# Self-test: a nanobody against a Rap1a immunity protein domain

The target is a Rap1a immunity protein domain-containing protein from unclassified Synechococcus; the sequence used may be one domain of it.

Target sequence: MKNQSIKTLALLGGLLLTTAPAKADQGQFWFAYNVGEGTSLCMATEAGMLPKGYAAEYMQASYVEAEADPDLIPFKQSFFKASQELKKIWPDCYE

Starting nanobody (numbered sequentially along the chain, not by an antibody scheme): QVQLQESGGGLVQPGGSLRLSCAASGTDYPLLRMGWYRQAPGKERELVASIHGFDLTLYAESVEGRFTISRDNVKNTLYLQMNSLKPEDTAMYYCRDMVSGSWGQGTQVTVSS

Structure prediction before any mutation:
């Protein structure tokens, strides 16, 4: 099992990252993390900090990794739901 | 094309330390998802540590507390600080850009008395 050590309370921009929950609750963590990450990448792309298309490539690589990693496989539905949510929120970045 | 070059491997005694480096070139933006992998003889290549957006770091259970992944975005360089090394850490270590899938050539770490 991969250990995840995150100790962050982020007050900037309304993004909140917390200590990873117990394994049974990690699905909500992965959903929120992926939506936050995908949102930040799209905003960085609109600001000219990332090339067009990179955000989508980045997030696709994350989904592929989650399907191949035994520690992430139990949360694959959370990754899938995050991908659907990002397409709704940010259609210009995620198709 | 992203090019990755590892360095810092070598022979070290049990309990010792090494710091691996991975210099990235061929890109004009920071690499935001990077990982260190290792492959010991007769074993499958395994993810050892990764660094992601918001500086999320993930570690294999066998190395947590002993290894630290980090990066320097100015130098476009990924690091692996390896402390309290054990003979079972002996492997070829690879840097990977986890977005493009590009690999470095590898650097050998050998832990032996």
């Amino acid at each position: 099992m991969k250990n995840q050590s995150i100790k962050t309370l982020a007050l900037l921009g309304g993004l909140l990252l917390t200590t990873a929950p117990a394994k049974a609750d990690q699905g909500q963590f992965w959903f929120a993390y992926n939506v936050g990450e995908g949102t930040s990448l799209c905003m960085a792309t609109e600001a000219g900090m990332l090339p067009k298309g990179y955000a989508a490539e980045y997030m696709q690589a994350s989904y592929v990794e989650a399907e191949a990693d035994p520690d992430l496989i139990p949360f694959k539905q959370s990754f899938f739901k995050a991908s659907q949510e990002l397409k709704k929120i940010w259609p210009d970045c995620y198709e | 094309q992203v090019q990755l070059q590892e360095s810092g491997g070598g022979l070290v005694q049990p309990g010792g330390s090494l710091r691996l480096s991975c210099a990235a070139s061929g890109t004009d933006y920071p690499l935001l998802r990077m990982g260190w992998y290792r492959q010991a003889p007769g074993k499958e290549r395994e993810l050892v540590a990764s660094i992601h957006g918001f500086d999320l770091t993930l570690y294999a259970e066998s190395v947590e507390g002993r290894f630290t992944i980090s990066r320097d975005n100015v130098k476009n360089t990924l690091y692996l600080q390896m402390n309290s090394l054990k003979p079972e850490d002996t492997a070829m270590y690879y840097c990977r850009d986890m977005v493009s899938g590009s690999w470095g050539q590898g650097t050998q770490v050998t832990v032996s008395s």

All structures and outcomes below, whether gains, losses or ties, are computed estimates, not measurements. "The incumbent" is the best design so far, beginning with the starting nanobody.

1. If you can, please tell me: with the Y29->N + P30->N + L56->W + T57->S variant, two changes in CDR1 and two in CDR2, is the binder predicted to become less sticky toward the target?

Result: Yes, far less sticky by prediction, so the incumbent stays. Y29 had lain against the target's P51 and Y54, and L56 against its W30 and Y33; P30 and T57 made only marginal contact. The model finds no dependable placement for the variant. Swapping the aromatic Y29 for small, polar N may cost nonpolar contact, but the four changes cannot be separated.

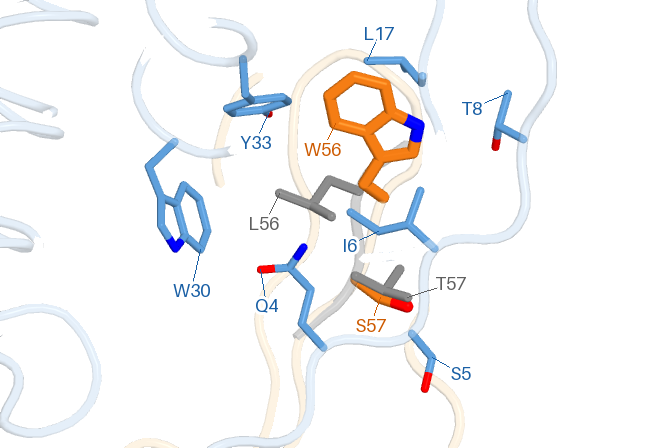
Close-up of L56->W and T57->S, with the old side chain gray, the new one orange and the target's residues, including W30, Y33 and S5, blue; the variant is laid onto the earlier design's pose. Each close-up shows one of several predicted models, with close polar atoms joined by dashes; only those that persist from model to model count as bonds in the text.

2. Is V99->T, a single change in CDR3, predicted to be harmful or helpful to the complex with the target?

Result: Harmful, by a large predicted margin; the incumbent is kept. V99 had nestled among the target's Y54, E57 and Y58, and with T99 the modelled complex loses its reliable pose. The two side chains are close in size, so the likely problem is polarity: T brings a hydroxyl to a spot where V offered only nonpolar surface.

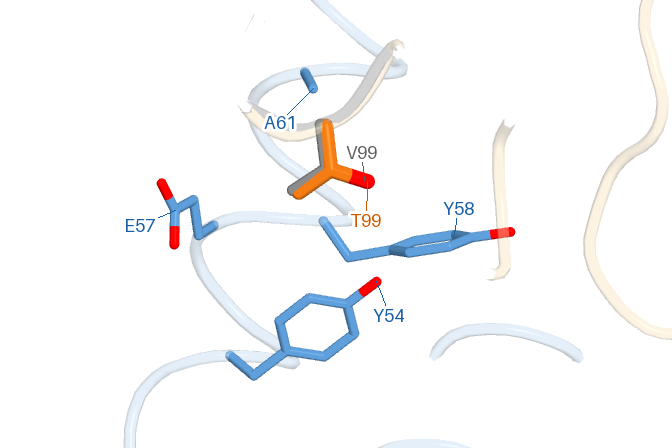
Close-up of V99->T beside the target's Y54, E57, Y58 and A61, with the variant laid onto the earlier design's pose.

3. Choose one label for Y29->Q + R33->P + G53->A + V99->I, which spans all three CDRs: predicted beneficial, detrimental or neutral?

Result: Detrimental, and strongly so in the prediction; nothing is carried forward. In the incumbent, R33 forms a salt bridge with the target's E65, hydrogen-bonds to its S62 and touches its Y58. G53 offers a backbone hydrogen bond to target Y33, E37 and Y58. No trustworthy pose remains in the variant. P33 has no charge with which to answer E65, a plausible part of the loss, though the design cannot show how much each change matters.

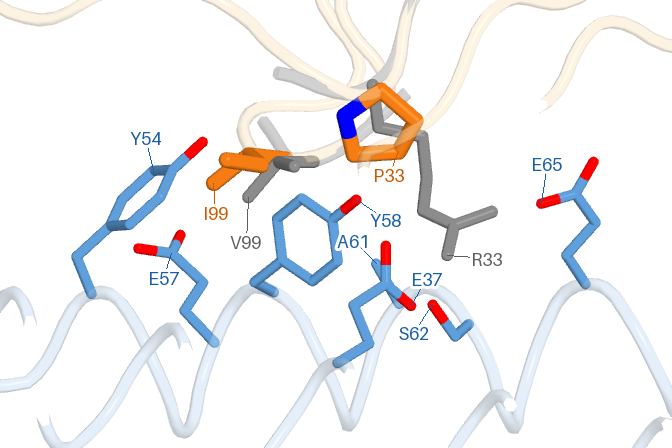
Close-up of R33->P and V99->I near the target's Y58, S62, E65 and Y54, with the variant laid onto the earlier design's pose.

4. With the Y29->T + L58->F + Y59->W + V99->I variant, does the binder become less sticky toward the target, as far as the model can tell?

Result: Yes, much less sticky by prediction, and the incumbent stands. Y29 had met the target's P51 and Y54, L58 its W30, and V99 its Y54, E57 and Y58, while Y59 only grazed K2. The variant has no well-defined pose. T29 is smaller than Y and lacks its ring, which may weaken that contact, but blame cannot be divided among the four.

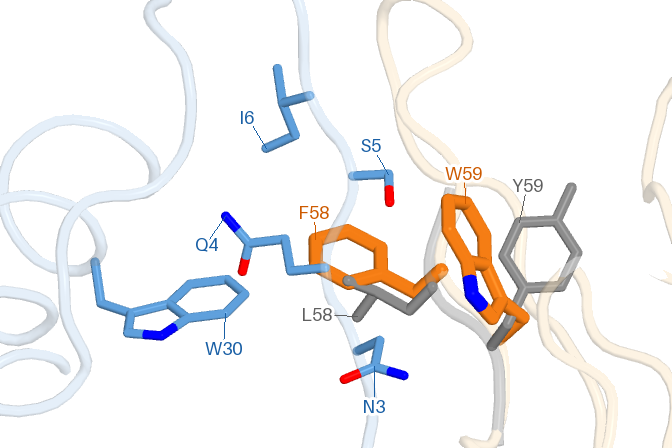
Close-up of L58->F and Y59->W near the target's W30, N3 and Q4, with the variant laid onto the earlier design's pose.

5. Is F54->V, alone in CDR2, expected to be harmful or helpful to the complex with the target?

Result: Harmful, with a large predicted drop; the incumbent remains. F54 had spread across the target's L15, Y33, G36, E37 and S40, and V54 leaves the model without a secure pose. V is nonpolar too, so the probable loss is size and aromatic surface: the smaller side chain can cover less of this broad patch.

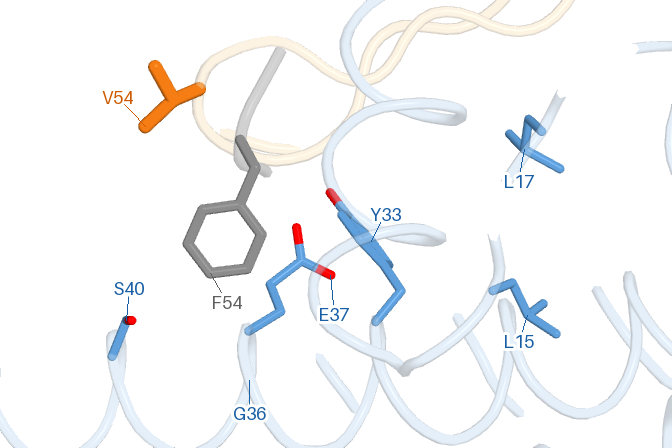
Close-up of F54->V near the target's L15, Y33, G36, E37 and S40.

6. Choose one label for L58->K, at the edge of CDR2: predicted beneficial, detrimental or neutral?

Result: Beneficial, by a plain predicted margin; this design becomes the incumbent, and K58 is carried forward. L58 had rested on the target's W30. K58 gives that up, lies along target Q4 and forms a salt bridge with target D69. The likely reason is charge: a positive side chain suits an acidic neighbor that L could not engage.

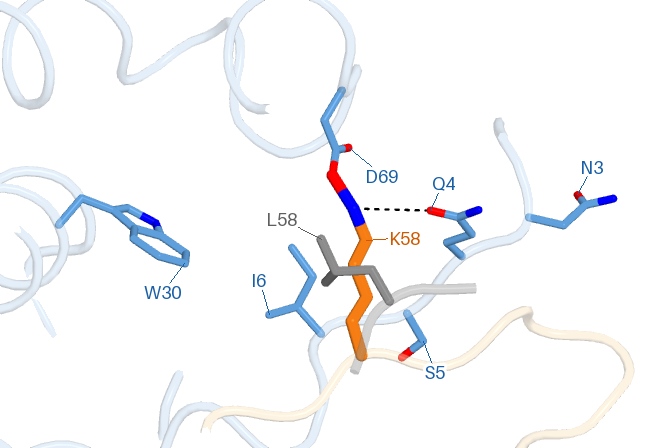
Close-up of L58->K near the target's W30, Q4 and D69.

7. If you can, please tell me: with the Y29->L variant, a CDR1 change, is the binder predicted to become less sticky toward the target?

Result: Yes, less sticky by prediction, though the loss is not among the largest. The incumbent keeps Y29. That tyrosine touches the target's L50, P51 and Y54; L29 holds on to P51 and Y54 only. The pose shifts, and the binder's P30 now reaches L50 instead. L is nonpolar but has no aromatic ring, which may make it a poorer partner for this patch.

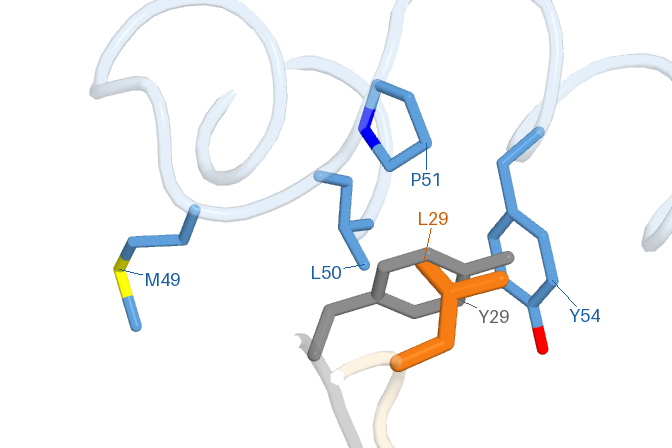
Close-up of Y29->L near the target's L50, P51 and Y54.

8. Is Y29->V + F54->M + K58->S + M98->N, with changes in all three CDRs, predicted to be harmful or helpful to the complex with the target?

Result: Harmful, and heavily so in the model; the incumbent is unchanged. V29 loses target L50, M54 loses target G36, and S58 has no lasting contact where K58 had its salt bridge with target D69. There are gains as well: N98 hydrogen-bonds to target E65, and the backbone of P30 to target Y54. The missing charge at 58 may contribute, but the changes came together and the pose moved.

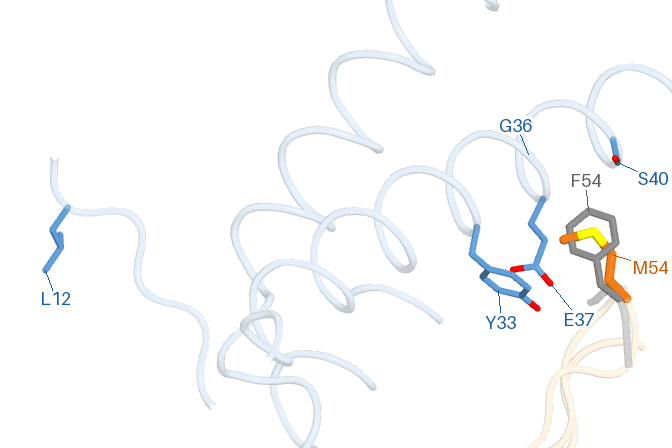
Close-up of F54->M near the target's Y33, G36, E37 and S40.

9. Choose one label for R33->I in CDR1: predicted beneficial, detrimental or neutral?

Result: Detrimental, by a wide predicted margin, so R33 stays in the incumbent. It touches the target's Y58 and S62 and forms a salt bridge with target E65. With I33, the model cannot place the binder with confidence. In this version of the binder, the likely cost is the positive charge facing E65.

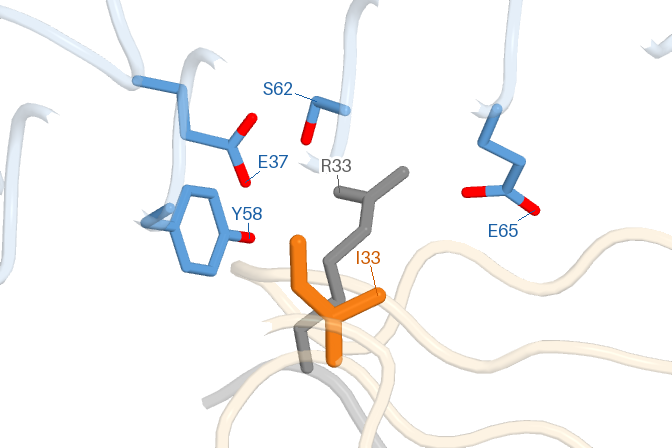
Close-up of R33->I near the target's E37, Y58, S62 and E65.

10. With the H52->G + G53->P + D55->G + M98->R variant, three changes in CDR2 and one in CDR3, does the model expect the binder to become less sticky toward the target?

Result: Yes, far less sticky by prediction; the incumbent holds. H52, D55 and M98 had made only light contact with the target, whereas the backbone of G53 hydrogen-bonds to target Y33, E37 and Y58. The variant's pose is unreliable. P53 lacks the backbone N-H of other residues, which might disturb that bonding, but the design does not isolate it.

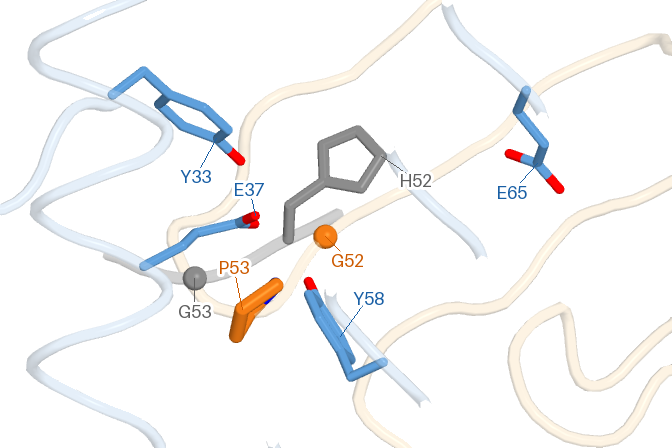
Close-up of H52->G and G53->P near the target's Y33, E37, Y58 and E65.

11. Is G53->R, a lone CDR2 change, predicted to be harmful or helpful to the complex with the target?

Result: Harmful, again by a large predicted margin, and G53 is retained. Its backbone hydrogen bonds to the target's Y33, E37 and Y58 disappear along with any dependable pose. Size is the simplest explanation: G has no side chain, and the long R probably does not fit so close to the target.

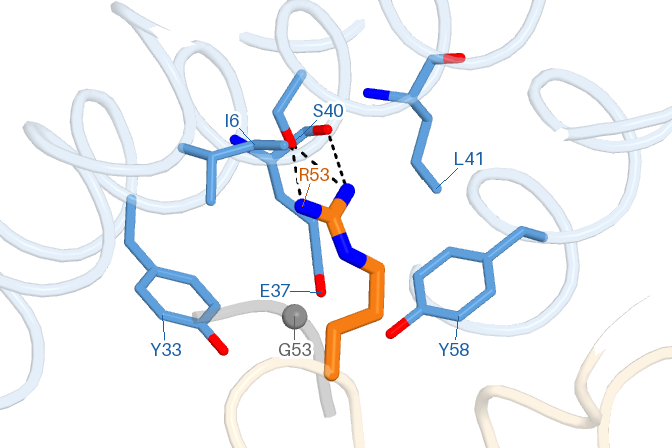
Close-up of G53->R near the target's Y33, E37, S40, L41 and Y58.

12. Choose one label for H52->R in CDR2: predicted beneficial, detrimental or neutral?

Result: Beneficial, by a plain predicted margin; R52 joins K58 in the new incumbent. H52 had only skimmed the target's surface. R52 forms a salt bridge with target E37, hydrogen-bonds to target Y33, N34 and S62, and lies against Y33. Nearby, the binder's L32 gains target L50 and its R33 gains target A61. A long, positive side chain beside an acidic residue probably accounts for much of this.

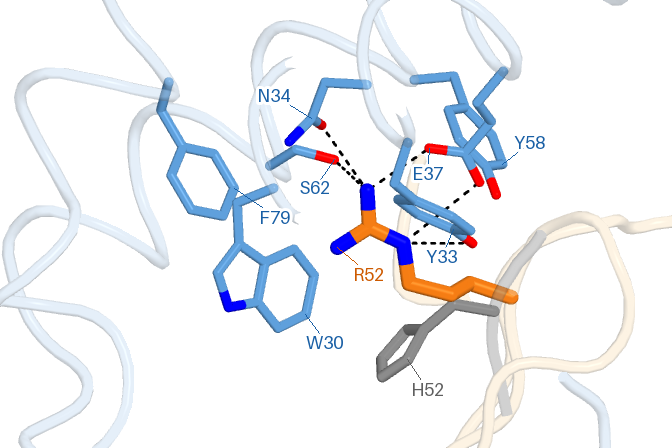
Close-up of H52->R near the target's Y33, N34, E37 and S62.

13. If you can, please tell me: with the L32->N + R33->I + G53->A + D55->G variant, two changes in CDR1 and two in CDR2, is the binder predicted to become less sticky toward the target?

Result: No, it is predicted to become stickier, by a plain margin. All four changes enter the incumbent. I33 still touches the target's Y58 and S62 but gives up the salt bridge with E65. A53 keeps a backbone hydrogen bond to target Y58 and now touches it too. N32 makes only slight contact, and position 55 has none before or after. As the pose shifts, the binder's L31 reaches target L41 and L50 and bonds through its backbone to Y54, while R52 loses Y33 and N34. R52 may now supply charge that R33 once had to provide, but the contacts do not settle which change helps.

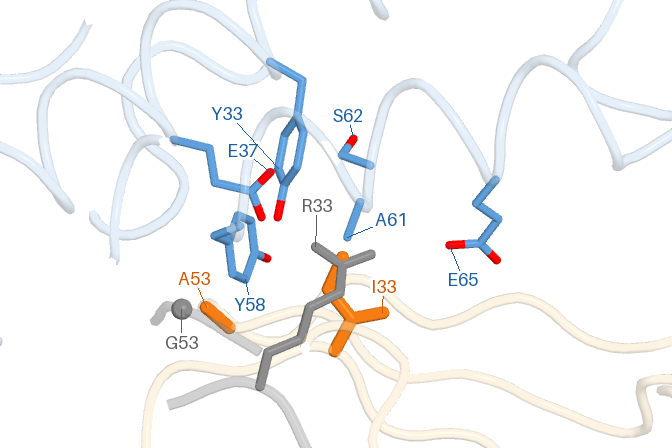
Close-up of R33->I and G53->A near the target's Y33, E37, Y58, S62 and E65.

14. Is G55->D, which restores the earlier CDR2 residue, expected to be harmful or helpful to the complex with the target?

Result: Neither; it is predicted to be roughly neutral, and the incumbent keeps G55. Neither residue has a steady contact with the target, so the charge on D probably has nothing close enough to act on. It also suggests that the previous gain did not depend on position 55.

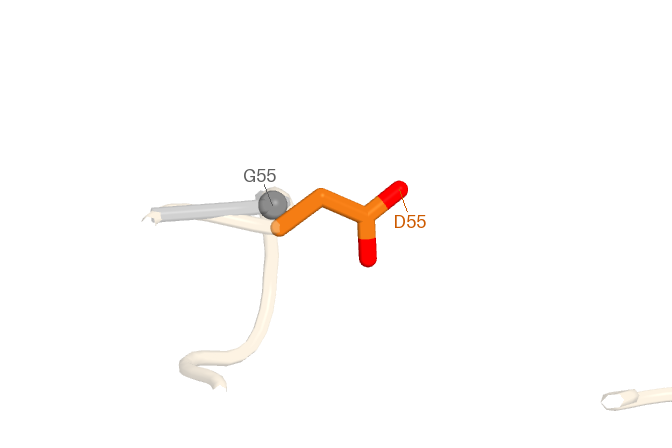
Close-up of G55->D, where no target residue is close enough to be drawn.

15. Choose one label for I33->V in CDR1: predicted beneficial, detrimental or neutral?

Result: Detrimental, by a plain predicted margin; I33 remains in the incumbent. I33 touches the target's Y58 and S62, and V33 only Y58. The pose shifts, and R52 regains contact with target Y33 and a hydrogen bond to N34, yet this does not compensate in the prediction. V is slightly smaller than I, so it probably fills the space less well.

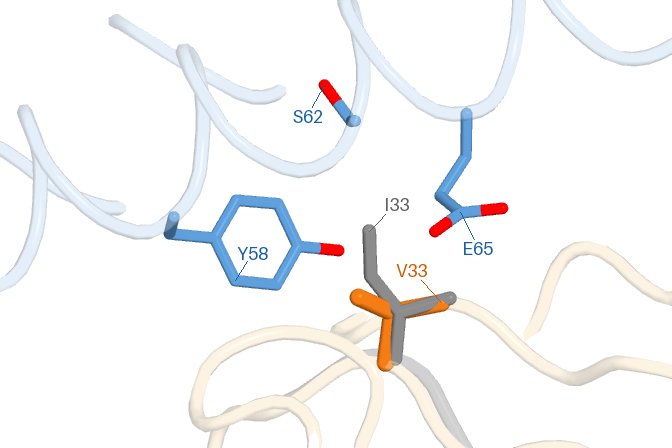
Close-up of I33->V near the target's Y58, S62 and E65.

16. With the A53->F variant in CDR2, does the binder become less sticky toward the target, going by the prediction?

Result: Yes, less sticky by a plain predicted margin, so A53 is kept. F53 actually touches more of the target, adding L41, L50 and Y54 to Y58, and keeps its backbone hydrogen bond to Y58. N32 also gains a hydrogen bond to target Y54. But L31 loses L41, L50 and its backbone bond to Y54. The bulky ring seems to take the place of L31 rather than add to it.

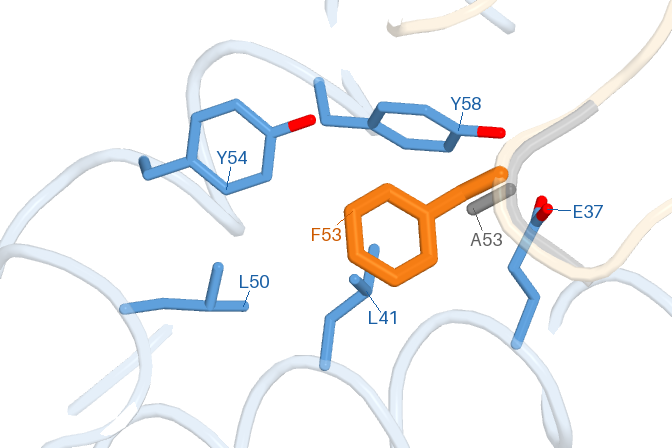
Close-up of A53->F near the target's L41, L50, Y54 and Y58.

17. Is Y29->I + L31->N + R52->I + L56->G, split between CDR1 and CDR2, predicted to be harmful or helpful to the complex with the target?

Result: Harmful, by a large predicted margin; the incumbent survives intact. It had Y29 on the target's P51, L31 on L41 and L50, R52 in a salt bridge with E37 and hydrogen-bonded to S62, and L56 on F29, W30 and Y33. The variant has no pose worth trusting. I52 cannot pair with E37 and G56 has no side chain to offer, both plausible costs that this design leaves entangled.

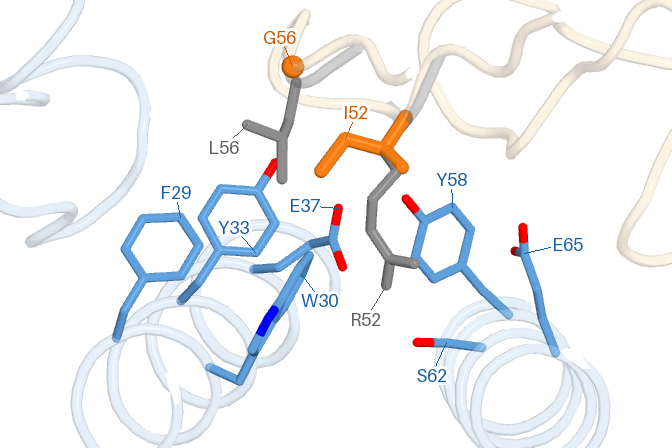
Close-up of R52->I and L56->G near the target's F29, W30, Y33, E37 and S62, with the variant laid onto the earlier design's pose.

18. Choose one label for V99->L in CDR3: predicted beneficial, detrimental or neutral?

Result: Neutral, as predicted; the incumbent keeps V99. L99 still touches the target's Y54, E57 and Y58, and loses only A61. Both side chains are nonpolar, which probably explains why the exchange is tolerated.

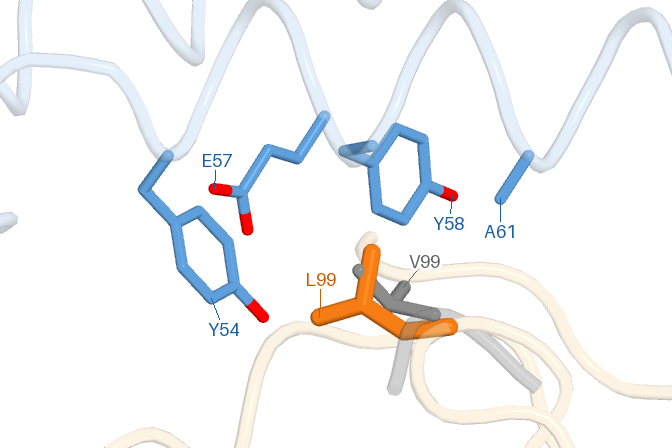
Close-up of V99->L near the target's Y54, E57, Y58 and A61.

19. If you can, please tell me: with the Y29->F + L31->R + F54->L + L56->I variant, two changes in CDR1 and two in CDR2, is the binder predicted to become less sticky toward the target?

Result: Yes, far less sticky by prediction, and the incumbent is not replaced. F29 loses its steady contact with target P51. L54 gives up target S40 and L41, though it gains Y33 and a backbone hydrogen bond to E37. R31 keeps the contacts of L31 and adds target A44, and I56 matches L56. The pose shifts and K58 no longer lies against target D71. The smaller, ringless L54 may be part of the cost, but the contacts, several of them gained, do not fully explain so large a drop.

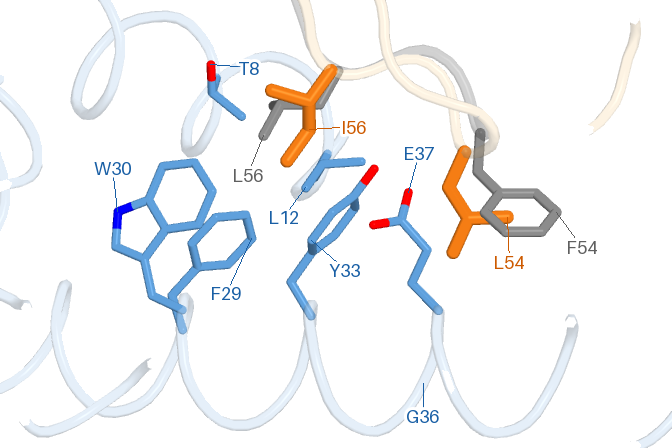
Close-up of F54->L and L56->I near the target's F29, W30, Y33, G36 and E37.

The overall best is the design from question 13, carrying L32->N, R33->I, H52->R, G53->A, D55->G and L58->K. It is predicted to be far better than the starting nanobody, with a confident modelled interface.

Final sequence: QVQLQESGGGLVQPGGSLRLSCAASGTDYPLNIMGWYRQAPGKERELVASIRAFGLTKYAESVEGRFTISRDNVKNTLYLQMNSLKPEDTAMYYCRDMVSGSWGQGTQVTVSS

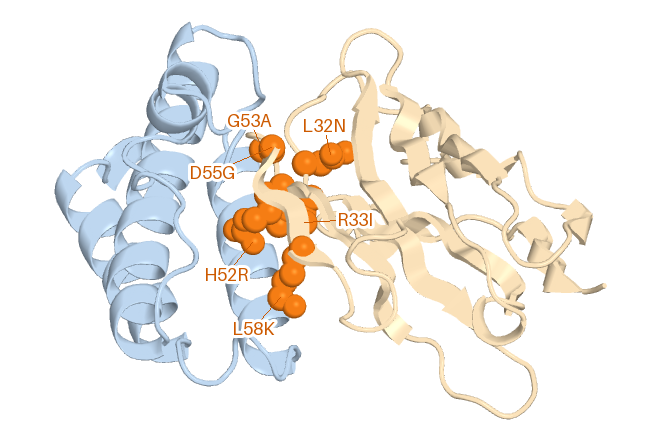
The whole final complex, with the target pale blue, the binder pale orange and the side chains that differ from the start shown as orange spheres.

## What this target wants from a binder

The predictions favor a nonpolar core with positive charge around it. In CDR3, position 99 should be nonpolar: V and L score alike against the target's Y54, E57 and Y58, while T fails. In CDR2, F54 looks important, since V alone is much worse; M and L also appear only in poor designs, but always with other changes. L56 sits well on target F29, W30 and Y33, though its replacements were never tested alone.

Positive charge is favored where the target is acidic: R52 toward E37, and K58 toward D69 and D71. Position 33 depends on its surroundings. R is preferred over I while H52 is present, yet I33 belongs to the best design once R52 is in place, and there V is worse.

Position 53 should stay small. G and A both occur in successful designs, while R and F are each predicted to hurt. Y29 is preferred over L, and L31 makes useful nonpolar contacts, though its own replacements came only in groups. Position 55 seems free to vary between G and D. The things to avoid are a polar residue at 99, a shrunken side chain at 54 and bulk at 53. Counting contacts is not enough either: F53 touches more of the target and is still predicted to bind less well.